# Designing a nanobody against an Actinomycetes CoA-binding domain-containing protein

The target is a CoA-binding domain-containing protein from Actinomycetes.

Target sequence: MTATDDLIERILRDYDTITVVGASVDPAKAAHDVPAYMQHRGWRIIPVNPHADEILGEPVYRTLADVPEQVGLVDVFRPAEFTPDIARQAVAAGATALWLQLGIRSAEAREIAESAGLLYVEDRCLIIEQRRTQISRRSA

Starting nanobody, numbered sequentially along the chain: QLQLVESGGGLVQAGGSMRLSCAASGTIDEFATGWHRQAPGKQRELVAKIILDYTLEDDSVKGRFTISRDNTKNTVYLQMNSLKVEDTAVYYCAAREFLSSQFAYWGQGTQVTVSS

The two are predicted to dock like this:
Amino acid sequence: MTATDDLIERILRDYDTITVVGASVDPAKAAHDVPAYMQHRGWRIIPVNPHADEILGEPVYRTLADVPEQVGLVDVFRPAEFTPDIARQAVAAGATALWLQLGIRSAEAREIAESAGLLYVEDRCLIIEQRRTQISRRSA
Amino acid sequence: QLQLVESGGGLVQAGGSMRLSCAASGTIDEFATGWHRQAPGKQRELVAKIILDYTLEDDSVKGRFTISRDNTKNTVYLQMNSLKVEDTAVYYCAAREFLSSQFAYWGQGTQVTVSS
């Protein structure tokens, strides 16, 4: 329908793995809920967090650079002031899409990501978009 | 503003069952909803939550409590089986908008008392 809605549908269809920067162990937080719901719908989750050992049954990496496989979609639960640096880290890690969760907007992060050719979404919730589109992941 | 009303609490013997209900004043489709409990002298703790068809029950109640929702009534349920004296608490229905980092909408609470 909109260009942004078409982009979101493309991301949900094309990425089977979500690398989550700022993932949380706390089941009361959105940074836990959103990855947990997406995992329930068939996405594989790679959590990035500075302290935890395991989130949602997955091993946790300290930074994007530590992820031992190709990073595709990066999903961010960090305050907007940290997102330009996270965008730089995503570009350096070879990511191809950057998604800032609902309530998080950054003109600088957008410029960094889009100038490097990444697909970019901000201020949208993956749960809401998955529900709207009804796209679910299957094992390849 | 979303309003939540709990019902179904009361007195039950250990080993028994009880179902709590939480009626929401509007759609809960864009909320994480769930149940917290507060035993005397304890901090309020998450017992179970539901997001659309995704459910999570705390390890202390897993296998005994089941959260569910009625898609047609904006109502969330907590089915409590094999109740223990330590389940005695005030149970609160709560909701969190997906935008929010914390649960912000709370019911008034319903007492559950499990006697030996």
């Amino acid at each position: 329908m909109t260009a942004t809605d078409d982009l979101i549908e493309r991301i949900l269809r094309d990425y089977d793995t979500i690398t989550v920067v700022g993932a949380s162990v706390d089941p009361a937080k959105a940074a836990h809920d959103v990855p947990a719901y997406m995992q329930h719908r068939g996405w594989r989750i790679i959590p990035v967090n500075p302290h935890a050992d395991e989130i949602l049954g997955e091993p946790v990496y300290r930074t994007l650079a530590d992820v031992p496989e190709q990073v595709g979609l990066v999903d961010v639960f960090r305050p907007a002031e940290f997102t330009p640096d996270i965008a730089r880290q995503a570009v350096a890690a070879g990511a191809t899409a950057l998604w800032l969760q609902l309530g998080i907007r950054s003109a600088e992060a957008r410029e960094i990501a889009e100038s490097a050719g990444l697909l970019y979404v901000e201020d949208r919730c993956l749960i809401i978009e998955q529900r709207r589109t009804q796209i679910s992941r299957r094992s390849a | 503003q979303l309003q939540l009303v709990e019902s179904g609490g009361g007195l039950v013997q250990a080993g028994g069952s009880m179902r709590l209900s939480c009626a929401a004043s509007g759609t809960i489709d864009e909320f994480a909803t769930g149940w917290h409990r507060q035993a005397p002298g304890k901090q309020r703790e998450l017992v179970a939550k539901i997001i659309l068809d995704y459910t999570l029950e705390d390890d202390s109640v897993k296998g005994r409590f089941t959260i569910s929702r009625d898609n047609t009534k904006n109502t969330v349920y907590l089915q409590m089986n094999s109740l223990k004296v330590e389940d005695t608490a005030v149970y609160y229905c709560a909701a969190r908008e997906f935008l929010s980092s914390q649960f912000a909408y709370w019911g008034q609470g319903t007492q559950v008392t499990v006697s030996s």

Every structure and outcome here comes from computational prediction, and none has been measured in an experiment.

## Step 1: D53E

What happens when the binder's CDR2 aspartate grows by one carbon in D53E?

Prediction: The change is computed to be unfavorable, so the starting design remains the current lead. Binder D53 hydrogen-bonds to target H40 and forms a salt bridge with target R41. Glutamate keeps the bridge but trades H40 for contacts with target Y37, while binder I51 loses its packing on target I127. Reach seems to matter here as well as charge.

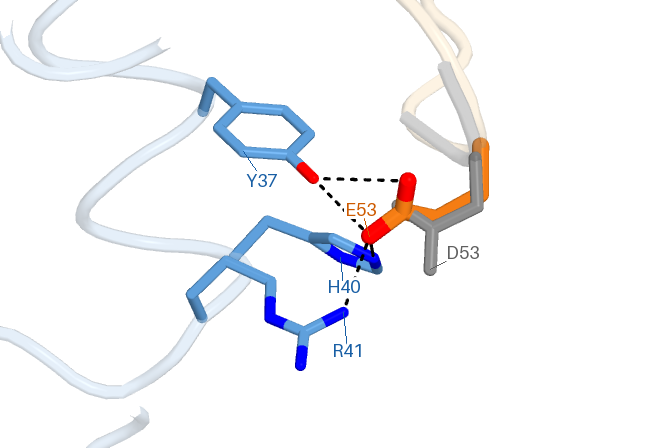
D53E beside target Y37, H40 and R41, with the old side chain gray, the new one orange and target residues blue. Here and below, any dashes link polar atoms that lie close in one sampled model; the text counts only contacts that most of the models share.

## Step 2: A32Y

How does the binder fare with a tyrosine in CDR1, through A32Y?

Prediction: It is far less likely to bind, by the model. Binder A32 only grazes target D33, and with tyrosine the model cannot place the nanobody reliably. There may be too little room here for a large ring.

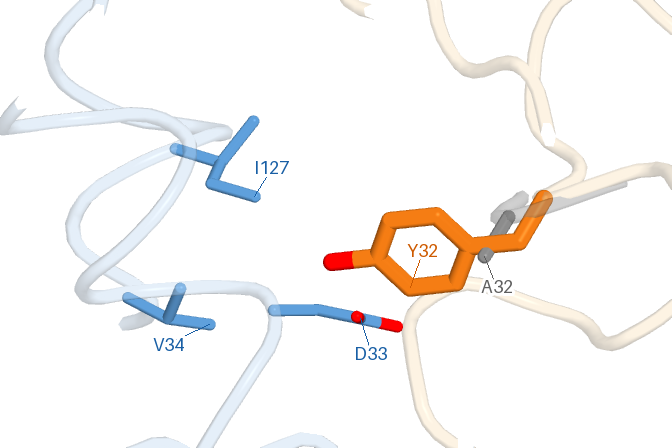
A32Y with target D33, V34 and I127.

## Step 3: Y54H

What follows from exchanging one ring for another in the binder's CDR2, with Y54H?

Prediction: The change is predicted to be severely damaging. Binder Y54 lies against A36, Y37 and H40 on a target helix, whereas the histidine variant has no dependable docking arrangement. The smaller, more polar ring probably covers this helical surface less well.

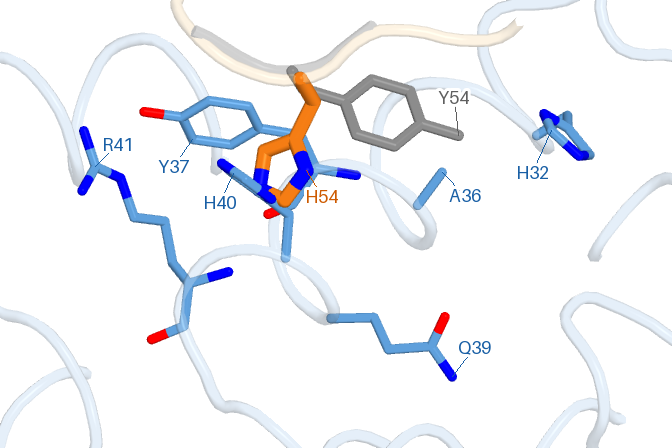
The Y54H variant laid onto the earlier design's pose, near target A36, Y37 and H40.

## Step 4: S101D

What does a negative charge do in the binder's CDR3, as S101D?

Prediction: It is predicted to strengthen binding, and S101D joins the current lead. Serine only brushes target A28 and K29. Aspartate packs against K29 and hydrogen-bonds to the backbone of target A30, although binder R96 loses its packing on A30 and binder F103 on A28. A carboxylate plausibly suits a loop offering a backbone amide beside a lysine.

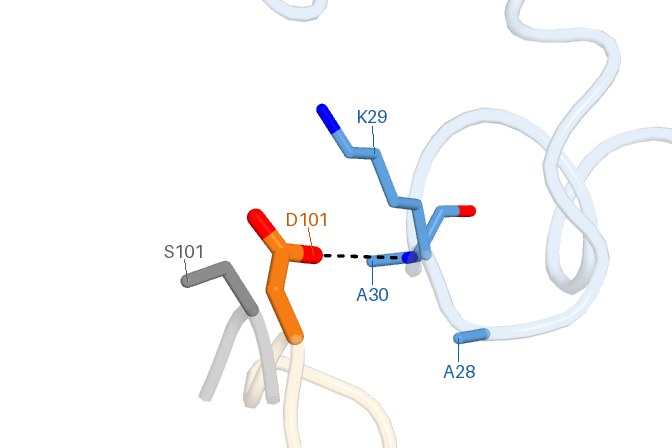
S101D with target A28, K29 and A30.

## Step 5: I51L

How does moving a side-chain branch in the binder's CDR2, with I51L, affect the design?

Prediction: The variant is a poorer predicted binder than the current lead. Both isomers rest against target D33 and I127, so the local contacts do not explain the difference. Elsewhere, binder D29 stops packing on target R131, which may reflect a subtle shift in fit.

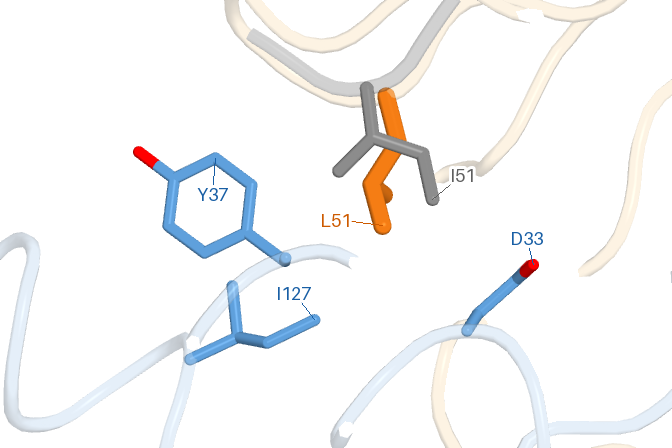
I51L with target D33, Y37 and I127.

## Step 6: I51F and L99G

What if the binder gains a ring in CDR2 through I51F and sheds a CDR3 side chain through L99G?

Prediction: Together they are predicted to weaken binding greatly. F51 keeps the contacts with target D33 and I127 and adds Y37, while G99 gives up most of leucine's contact with target L102. Binder D29 again loses its packing on target R131. The ring may be too bulky, but this step alone cannot separate the changes.

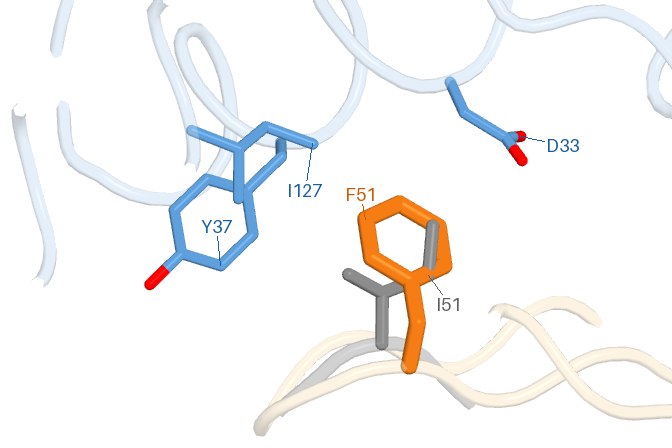
I51F with target D33, Y37 and I127.

## Step 7: D53Y

How does an aromatic side chain compare with the binder's CDR2 acid, in D53Y?

Prediction: The change is predicted to be damaging. In the current lead, D53 packs on target H40, hydrogen-bonds to it through both side chain and backbone, and pairs with target R41. Tyrosine retains only the backbone hydrogen bond. A neutral ring is probably a poor match for this histidine and arginine patch.

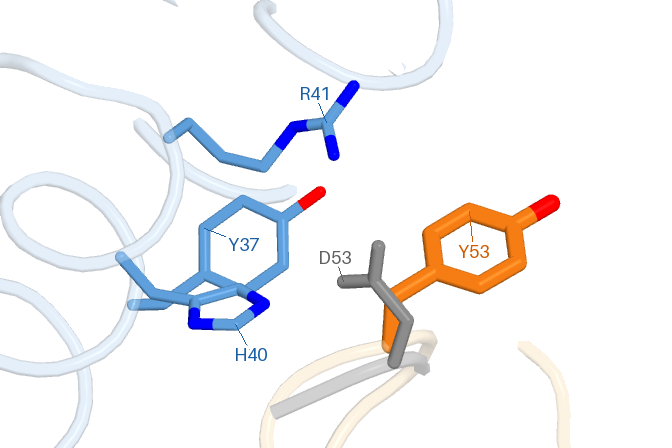
D53Y with target Y37, H40 and R41.

## Step 8: L52S and D101W

What comes of pairing L52S in the binder's CDR2 with D101W in its CDR3?

Prediction: The pair is computed to be unfavorable. Binder L52 lies against target Y37 and R131, but serine reaches only Y37. W101 packs on target A30 and D33, replacing aspartate's contact with K29 and its hydrogen bond to A30.

Around target R131, binder D29 exchanges packing for a backbone hydrogen bond and binder E30 gains a salt bridge. These gains apparently fail to compensate, and either change could be responsible.

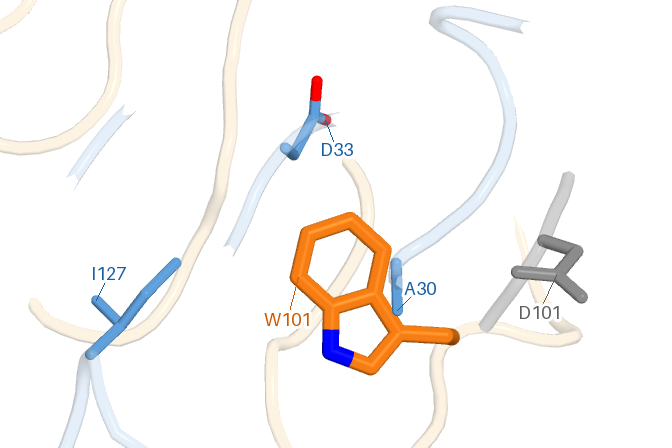
D101W with target A30, D33 and I127, the old binder laid onto the new pose.

## Step 9: K49W and S100M

How does the binder respond to two hydrophobic replacements, K49W in CDR2 and S100M in CDR3?

Prediction: It becomes a much poorer predicted binder. K49 normally hydrogen-bonds to the backbone of target P27 and forms a salt bridge with target D33, while S100 merely skims target A28 and A30. The variant yields no trustworthy complex. Losing the lysine's charged tip is a plausible cause, though methionine may contribute.

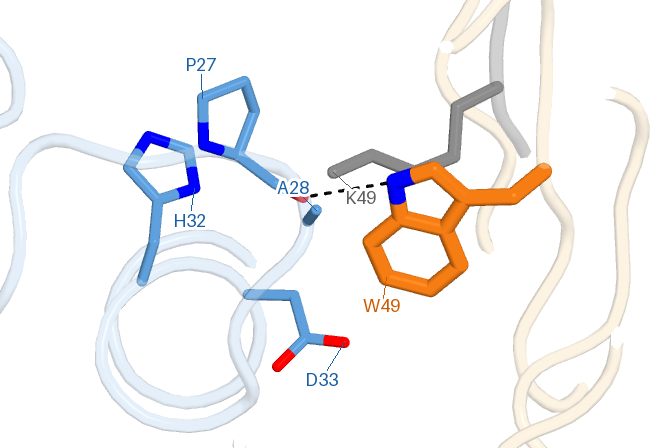
K49W with target P27, A28, H32 and D33.

## Step 10: F98L

What happens when F98L replaces a ring in the binder's CDR3 with an aliphatic side chain?

Prediction: The change is predicted to be tolerated, with no clear gain, so the current lead keeps F98. Phenylalanine packs against target C125, I127 and I128, and leucine against I127 alone. Covering I127 with a hydrophobic group may be enough.

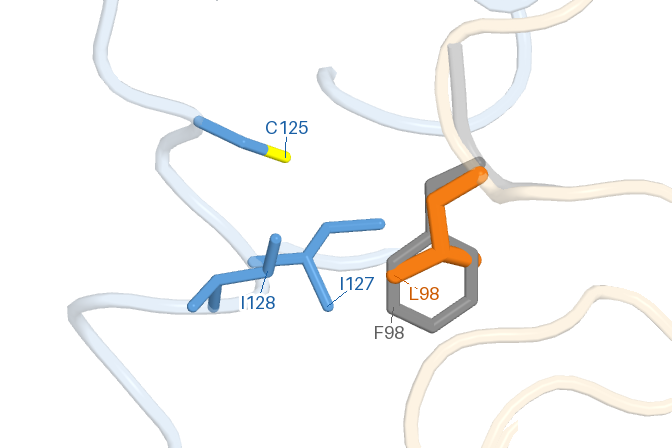
F98L with target C125, I127 and I128.

## Step 11: K49M and D53Q

What is the effect of neutralizing two charges in the binder's CDR2, with K49M and D53Q?

Prediction: The combination is computed to be strongly unfavorable. In the current lead, K49 engages target P27 and D33, and D53 engages target H40 and R41. Neither replacement can form a salt bridge, and the variant's position on the target becomes uncertain. The charge pairs may help orient the nanobody, though their separate shares are unknown.

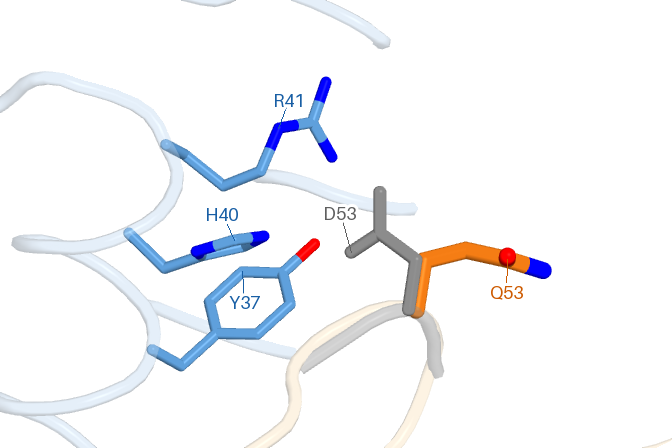
D53Q with target Y37, H40 and R41.

## Step 12: L99G

What does L99G do by itself in the binder's CDR3?

Prediction: It is predicted to be advantageous, and it joins S101D in the current lead. Leucine packs on target L102, whereas glycine makes only glancing contact with target A30 and C125. Binder D101 also loses its contacts with target K29 and A30, so the contacts do not explain the gain. Glycine might let the loop adopt a less strained shape.

Step 6 differs from this variant only by I51F, which points to phenylalanine as the source of that large setback.

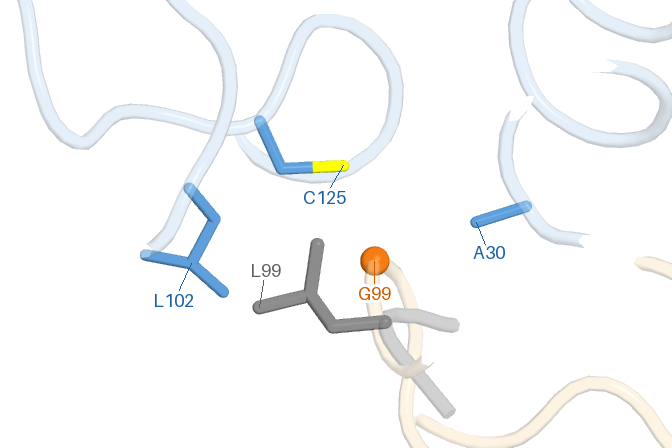
L99G with target A30, L102 and C125.

## Step 13: R96D

What follows when R96D reverses a charge in the binder's CDR3?

Prediction: The variant is about as likely to bind, by the model, and the current lead keeps R96. Arginine hydrogen-bonds to the backbone of target A28, packs on target K29 and pairs with target D33. Aspartate makes no lasting contact, but binder D101 regains its hydrogen bond to the backbone of target A30. That may offset the loss, and it suggests that a well-connected residue can still be dispensable.

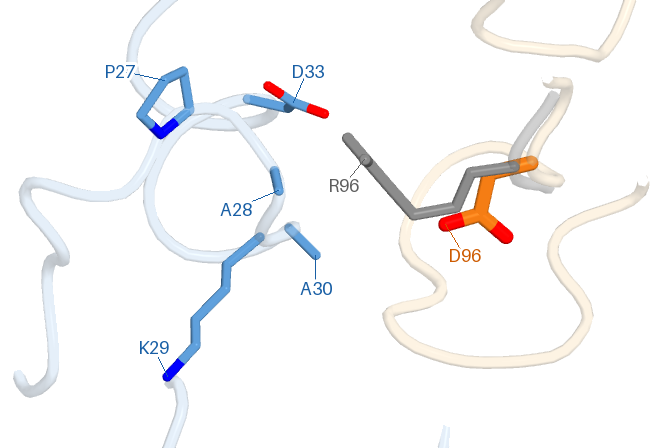
R96D with target A28, K29, A30 and D33.

## Step 14: E30D and A32V

How do a shorter acid, E30D, and a branched side chain, A32V, work together in the binder's CDR1?

Prediction: The result is a better predicted binder, and both changes enter the current lead. Binder E30 hardly meets target R131, whereas D30 forms a salt bridge with it. Neighboring binder D29 swaps its own bridge to R131 for a backbone hydrogen bond. V32, like alanine, only grazes target D33.

Farther away, binder R96 gains a hydrogen bond to the backbone of target P27, and binder D101 packs on target K29 again. The rearrangement around R131 may help, but neither change is tested alone.

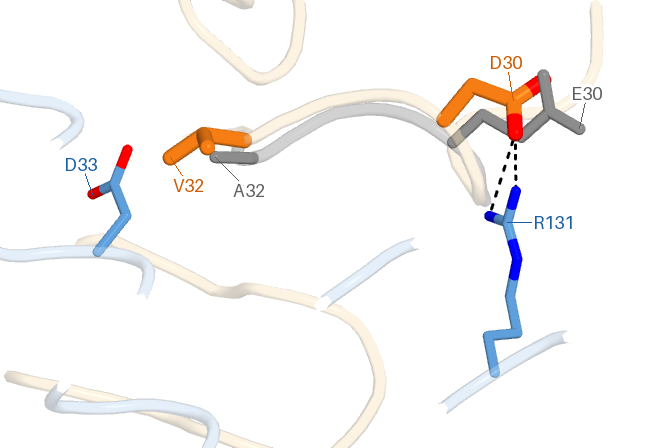
E30D and A32V with target D33 and R131.

## Step 15: K49H

How does histidine compare with lysine in the binder's CDR2, in K49H?

Prediction: The change is predicted to weaken binding. K49 packs on target P27, hydrogen-bonds to its backbone and to target H32, and forms a salt bridge with target D33. Histidine keeps only the packing, and binder R96 loses its hydrogen bond to P27 and its packing on target A28. Being shorter and mostly uncharged, histidine probably cannot sustain this polar network.

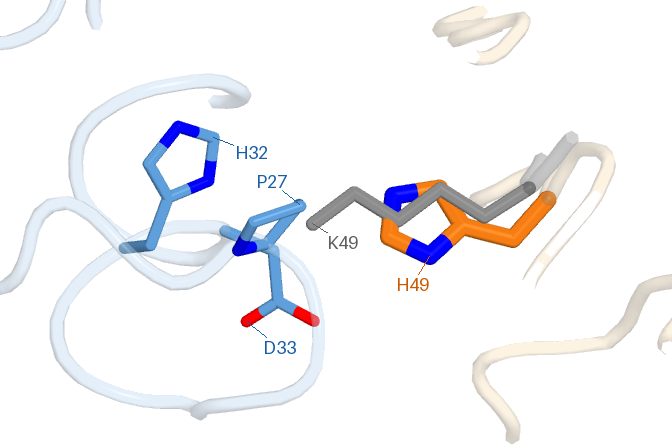
K49H with target P27, H32 and D33.

## Step 16: L56V and F98W

What if the binder takes a smaller CDR2 residue, L56V, and a larger CDR3 ring, F98W?

Prediction: The pair is predicted to be highly damaging. Valine loses leucine's faint contact with target P27 and H32. Tryptophan keeps phenylalanine's packing on target I127 and I128 and adds R131, and binder Y54 gains contact with target Y37. Meanwhile, target P27 loses packing from binder K49 and a hydrogen bond from binder R96. Either change might shift the binder away from that target loop.

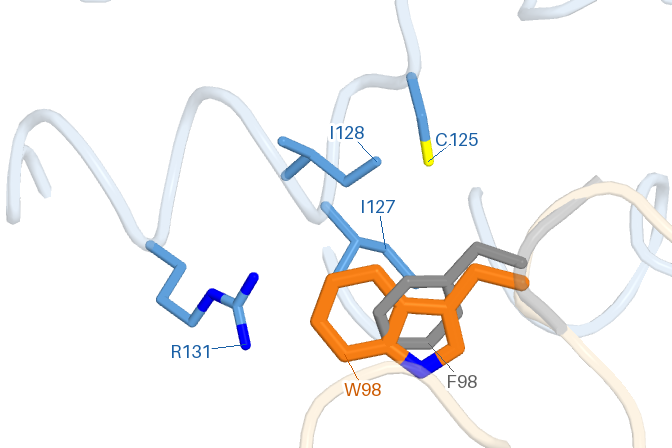
F98W with target C125, I127, I128 and R131.

## Step 17: R96I and G99S

What results from combining R96I and G99S in the binder's CDR3?

Prediction: The variant is less likely to bind, by the model, and the current lead stands. Isoleucine loses arginine's contacts with target P27, A28 and D33, while serine packs on target L102, which glycine only brushes. Binder D29, D30 and Y54 gain packing on the target's helices, but binder L46, K49 and D101 lose contacts with target P27, H32 and K29, respectively.

Since losing arginine is tolerated in step 13 and glycine helps in step 12, G99S is a reasonable suspect, although it is not isolated.

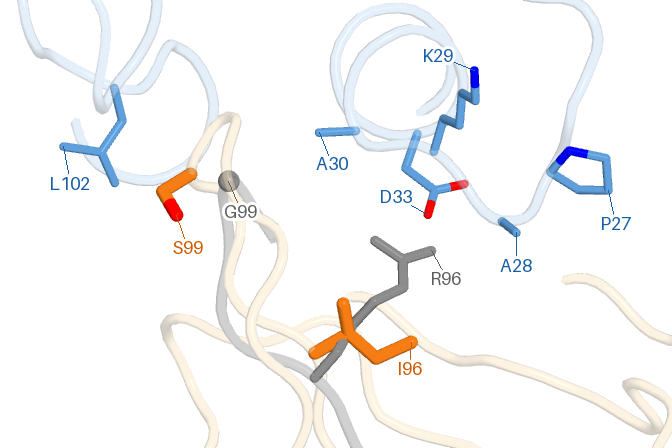
R96I and G99S with target P27, A28, D33 and L102.

## The resulting design

The best design overall is that of step 14, carrying E30D, A32V, L99G and S101D. It is a far better predicted binder than the starting nanobody, and its interface is modelled with confidence.

Final sequence: QLQLVESGGGLVQAGGSMRLSCAASGTIDDFVTGWHRQAPGKQRELVAKIILDYTLEDDSVKGRFTISRDNTKNTVYLQMNSLKVEDTAVYYCAAREFGSDQFAYWGQGTQVTVSS

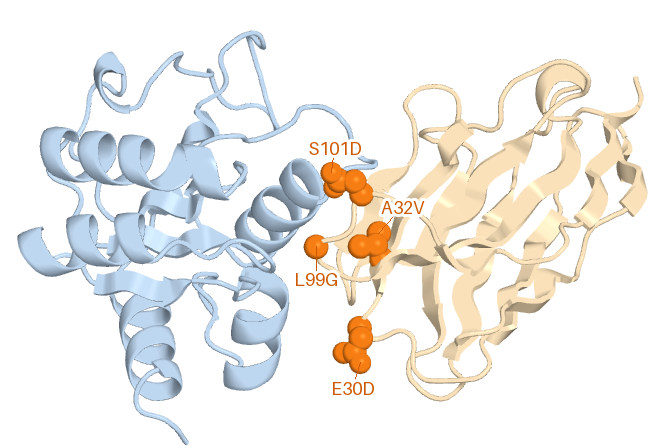
The whole final complex, with the target pale blue, the binder pale orange and side chains that differ from the start as orange spheres.

## What the predictions favor

The binder's CDR2 appears to carry much of the interface. The predictions favor lysine at 49 for target P27, H32 and D33, and a short acid at 53 for target H40 and R41. They prefer isoleucine at 51 against target D33, Y37 and I127, and tyrosine at 54 against target A36 and H40. Binder L52 covers target Y37 and R131, though its importance is not tested alone.

In CDR1, the favored pairing is D30, facing target R131, with a modest valine at 32. In CDR3, the predictions accept phenylalanine or leucine at 98 against target I127, and favor glycine at 99 and aspartate at 101 beside target K29 and A30. Binder R96 looks more replaceable than its contacts suggest.

The predictions argue against large rings at binder positions 32 and 51, leucine at 51, histidine at 49 or 54, and glutamate or tyrosine at 53. Tryptophan at 49, 98 or 101 also deserves caution, although each appears only in an unfavorable pair. Overall, they favor well-placed charges and closely fitting side chains over added bulk.